Client: How does the starting nanobody sit on its target, a SnoaL-like domain-containing protein?

Target sequence: MTLNTPKTWDELPPTITTYLTAHEAKDAATAITVFAPDAVVTDEGHTYRGHDSISDWLCNAASEFSFTTEFVGATTPEAGGVDVVQHLEGDFPGGTADLHFRFTLDGALITRLVIEP

Starting nanobody: QVQLVESGGGLVRPGGSLRLSCAASGSSISLYTMGWYRQAPGKQRELVARIDHLGSTNYADSVKGRFTISRDNAKNAVYLQMNSLKPEDTAVYYCNAIYPSSGVLQYWGQGTQVTVSS

Consultant: Mostly through CDR3. Numbering each chain sequentially, binder V104 lies against target F65, F67 and F92, while binder S102 and Q106 hydrogen-bond to target D43 and E64. CDR1 and CDR2 add contacts around target P117 and G94. All structures and binding changes here are computed, with no measurement to confirm them.

Client: What do I98V, Y99F and L105I do in CDR3? I98 touches target P93, Y99 target E44 and P117, and L105 target E44.

Consultant: The prediction is essentially level, so the starting design remains the current lead. Each new residue keeps the same partners, as one might expect of conservative replacements.

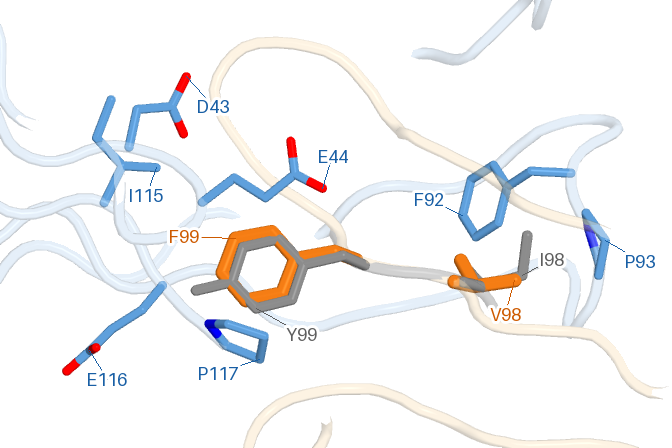
Y99F and I98V near target E44, P93 and P117, with old side chains gray, new ones orange and target residues blue. In every panel, a dashed line is a polar contact in that particular model; the discussion ignores those that don't recur across predictions.

Client: And V104A? Besides meeting those phenylalanines, the valine hydrogen-bonds through its backbone to target S63.

Consultant: It is predicted to bind far more weakly, with no reliable placement on the target. Alanine's methyl group is probably too small to cover that aromatic patch.

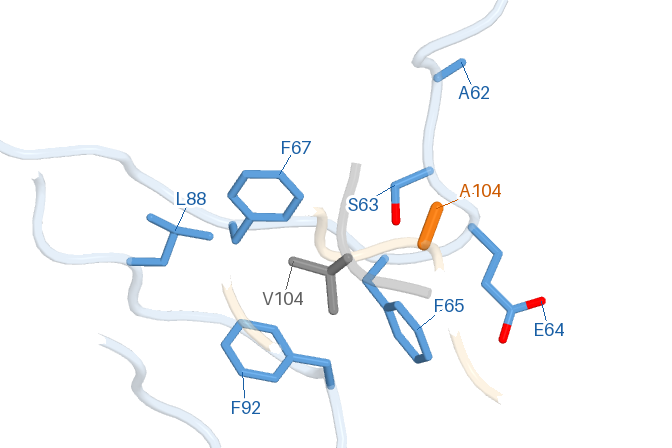
V104A laid onto the earlier design's pose, beside target F65, F67 and F92.

Client: What about N96T with G103N? In CDR3, N96 grazes target P93, and G103 grazes target S63 and F67.

Consultant: The predicted effect is strongly negative, and the binding mode becomes uncertain. Such light original contacts don't explain the loss, and either replacement could be responsible.

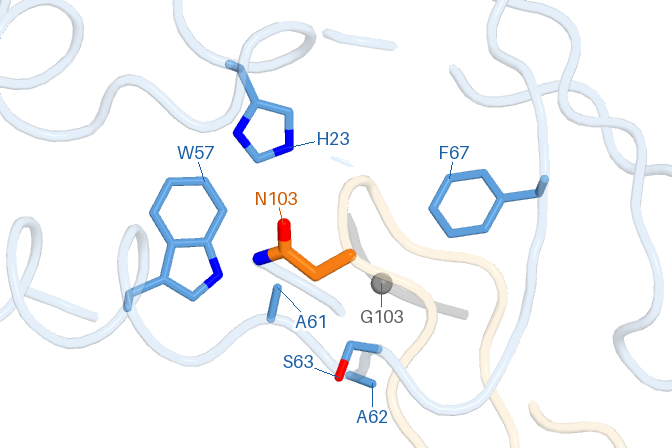
G103N with target A61, A62, S63 and F67.

Client: How does P100I fare? This CDR3 proline rests on target A97 and P117.

Consultant: It comes out ahead in the prediction and becomes the current lead. Isoleucine keeps target A97 and trades P117 for F92, while binder S101 gains a hydrogen bond to target D43. The branched side chain likely reaches nonpolar surface that proline's ring misses.

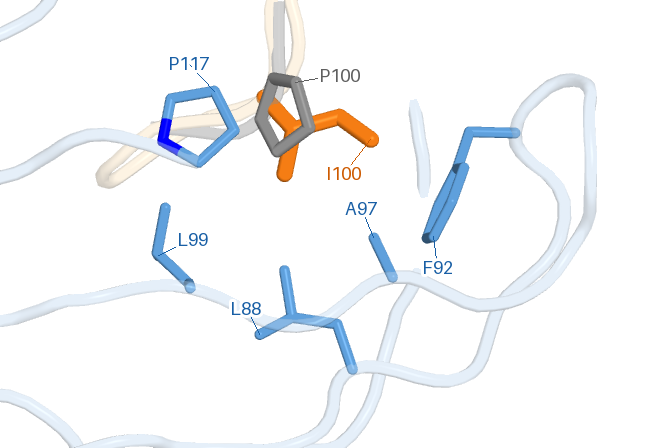
P100I among target F92, A97 and P117.

Client: In CDR2, R50 lies against target G94. What happens with R50P?

Consultant: Predicted affinity hardly moves, and the current lead stands. Proline only brushes target G94, and binder V104 loses its bond to target S63, but binder L47 and I98 pick up target P93 and F92. The arginine appears dispensable.

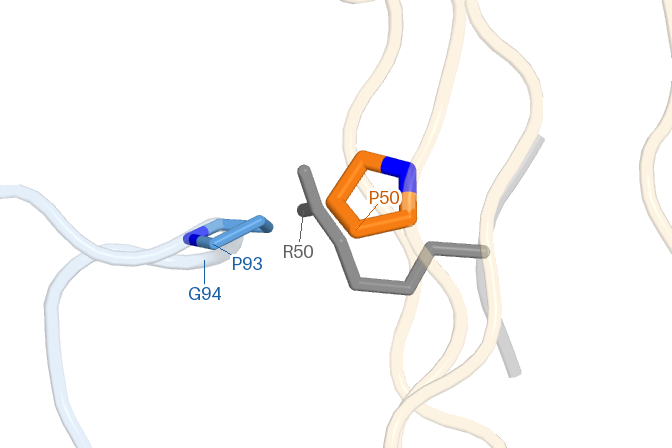
R50P next to target P93 and G94.

Client: And L31I with I100L? L31, in CDR1, contacts target E116, and I100 contacts target F92 and A97.

Consultant: This design falls far behind in the prediction and has no dependable pose. Both replacements merely move a branch point, so shape may matter, though I can't say at which position.

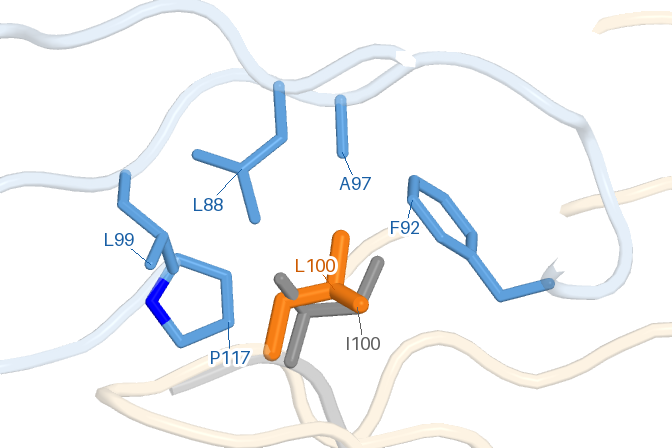
I100L with target L88, F92 and A97.

Client: What of S101E? This CDR3 serine hydrogen-bonds to target D43 and touches target E44.

Consultant: It is expected to reduce affinity sharply, and no convincing complex emerges. Glutamate brings extra bulk and a negative charge beside acidic residues, so crowding and repulsion are both plausible.

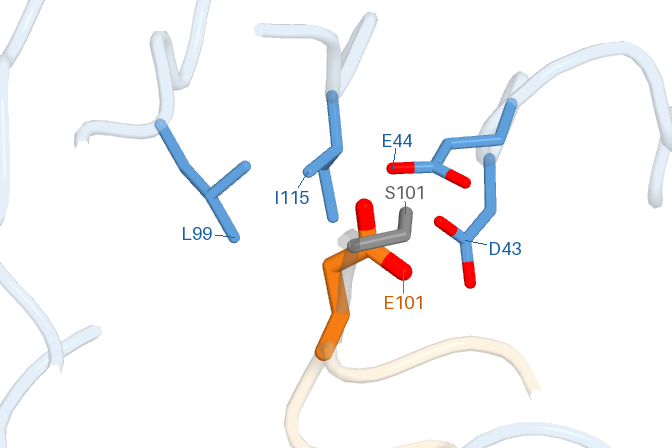
S101E beside target D43 and E44.

Client: How about S102R with L105R? S102 hydrogen-bonds to target D43, and L105 leans on target E44.

Consultant: The pair is predicted to bind more tightly and is carried forward. R102 forms a salt bridge with target D43, lies against H23, W57 and A61, and hydrogen-bonds to the backbone of W57 and N60. R105 only skims the target, near E44 and E64. Positive charge likely suits this acidic surface, and R102 has the richer contacts, but neither replacement is tested alone.

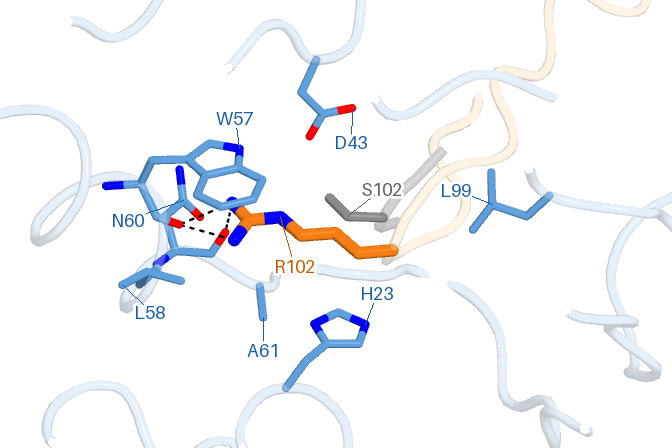
S102R among target H23, D43, W57, N60 and A61.

Client: What does I100V do, given the isoleucine's contacts with target F92 and A97?

Consultant: The predicted effect is neutral, so I100 stays. Valine keeps target A97 but loses F92, suggesting that this F92 contact is not essential and cannot fully explain the earlier gain over proline.

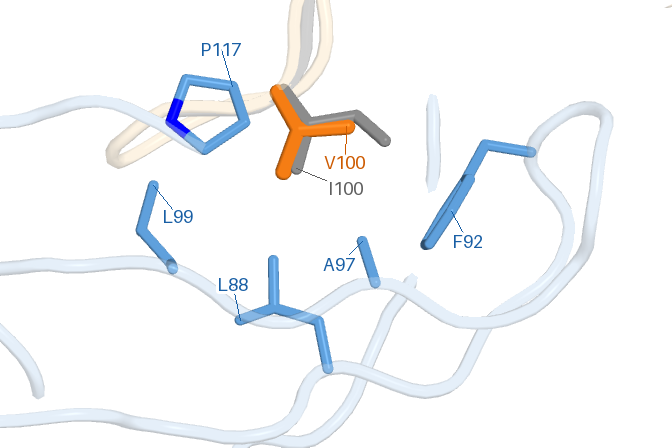
I100V near target F92 and A97.

Client: And L31F with Y99V? L31 now touches target E116 and P117, and Y99 touches target E44 and P117.

Consultant: They come out behind in the prediction. F31 keeps both partners, but V99 and binder H53 lose target P117. A ring at binder position 99 may help span the gap from E44 to P117, although F31 could also contribute to the decline.

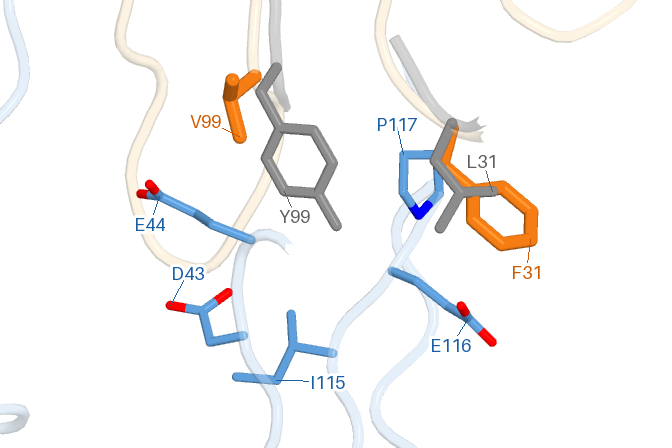
Y99V and L31F with target E44, E116 and P117.

Client: What about L31V, Y32N and R102Y? L31 meets target E116 and P117, CDR1's Y32 hydrogen-bonds to target E44, and R102 links to target D43, W57 and N60.

Consultant: This design is predicted to bind more weakly. V31 scarcely reaches its partners, and N32 has no lasting contact. Y102 rests on target H23 and A61 without arginine's salt bridge or hydrogen bonds. Any of these losses could matter.

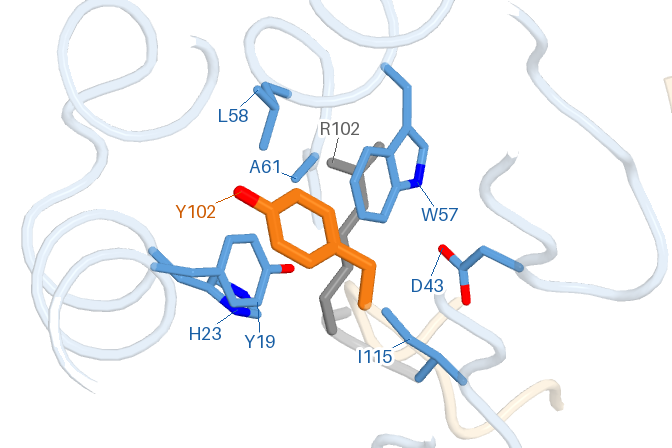
R102Y among target H23, D43, W57 and A61.

Client: How do S101G and G103L fare? S101 hydrogen-bonds to target D43, while G103 lightly touches target A62, S63 and F67.

Consultant: The predicted effect is positive, making this the current lead. L103 settles on target A61, and G101 makes only faint contacts. Binder R102 swaps its salt bridge to target D43 for a hydrogen bond through its own backbone, and reaches target L58. Glycine may let the loop adjust while leucine adds nonpolar contact, but their shares are unknown.

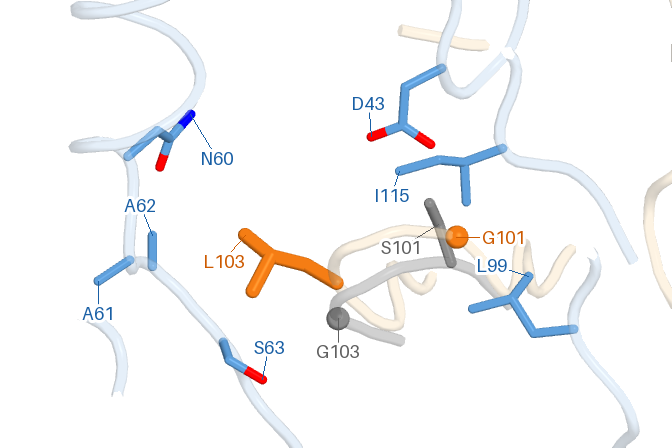
G103L and S101G near target D43, A61, L99 and I115.

Client: And G101P with R102K? G101 grazes target D43, L99 and I115, and R102 contacts target H23, D43, W57, L58 and N60.

Consultant: They are expected to reduce affinity greatly. P101 gains contact with target L99 and I115 through P117, but K102 keeps only target W57 and N60. Proline may constrain the loop badly, or lysine may be a poor substitute for arginine's broad, flat head group despite sharing its charge.

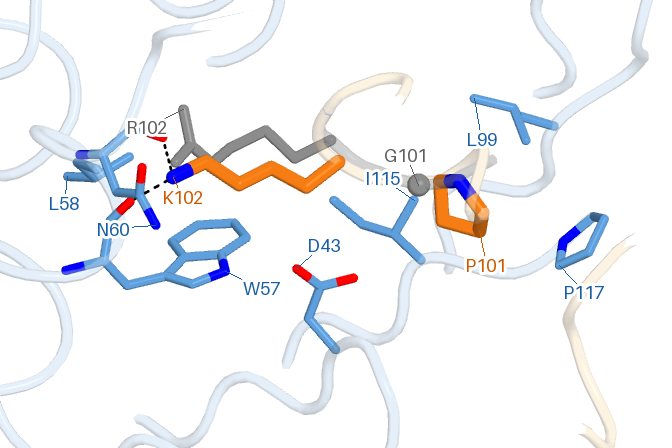
R102K and G101P with target D43, W57, N60, L99 and I115.

Client: What happens with V104L, where valine sits against target F65, F67 and F92?

Consultant: It comes out behind in the prediction. Leucine keeps those partners and adds target L88, but binder I100 loses target F92. The longer reach may displace neighboring packing, so touching more residues need not mean fitting better.

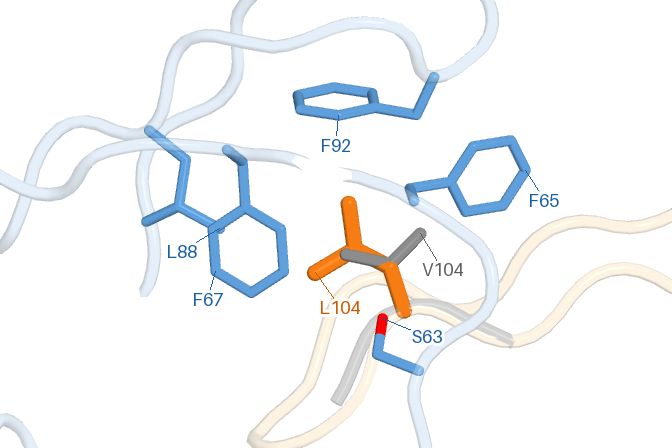
V104L against target F65, F67, L88 and F92.

Client: What about S28T, I98L and L103P? S28, in CDR1, has no stable contact, I98 touches target P93, and L103 touches target A61.

Consultant: Together they are expected to enhance affinity, and they become the current lead. T28 still makes no steady contact, L98 adds target F65, and P103 spreads across target A61, A62 and S63. Binder R102 shifts, forming a salt bridge with target E24 and meeting target L99. Proline may hold the loop in a useful shape, though no replacement can be credited individually.

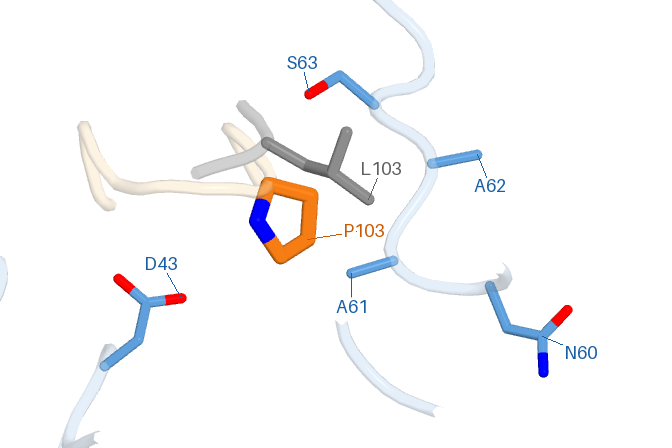
L103P beside target A61, A62 and S63.

Client: And M34L, P103L and V104I? M34, in CDR1, stays clear of the target, P103 covers target A61 to S63, and V104 meets the phenylalanines and target S63.

Consultant: The prediction shows little change, so the current lead is kept. L34 also stays clear, L103 meets target N60, and I104 retains the phenylalanines. Binder R102 loses its bridge to target E24, which suggests that bridge is replaceable. Isoleucine, branched near the backbone like valine, seems tolerated in this combination.

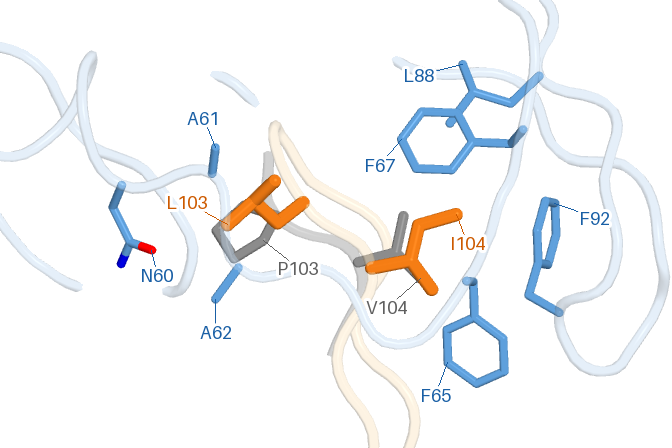
V104I and P103L with target N60, F65, F67 and F92.

Client: Which design is best overall?

Consultant: The one carrying S28T, I98L, P100I, S101G, S102R, G103P and L105R. It comes out far ahead of the start in the prediction, with a confidently modelled interface.

Final nanobody: QVQLVESGGGLVRPGGSLRLSCAASGSTISLYTMGWYRQAPGKQRELVARIDHLGSTNYADSVKGRFTISRDNAKNAVYLQMNSLKPEDTAVYYCNALYIGRPVRQYWGQGTQVTVSS

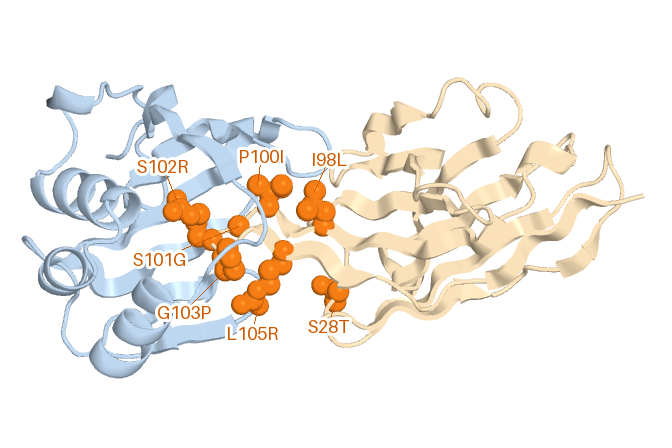
The whole final complex, target pale blue and binder pale orange, with side chains that differ from the start as orange spheres.

Client: So what does this target want from a binder?

Consultant: The predictions favor a CDR3 with closely fitted nonpolar residues and polar partners for the target's acids. Binder position 104 suits valine, or perhaps isoleucine, against target F65, F67 and F92. Position 100 suits isoleucine or valine against target A97. The best design also has L98 on target F65 and P93, an aromatic residue at 99 between target E44 and P117, flexible glycine at 101, and proline at 103 beside target A61, where leucine also serves.

At binder position 102 they favor arginine, which in the final model pairs with target E24 and lies against target H23, F67, L99, F101 and I115. Binder R105, Y32 and Y107 engage target E44, and binder Q106 bonds to target E64.

The clearest things to avoid, by these predictions, are alanine or leucine at binder position 104 and glutamate at 101. Replacing R102 or L31, or introducing L100, P101, V99 or N103, also warrants caution, though those setbacks all involve several replacements at once.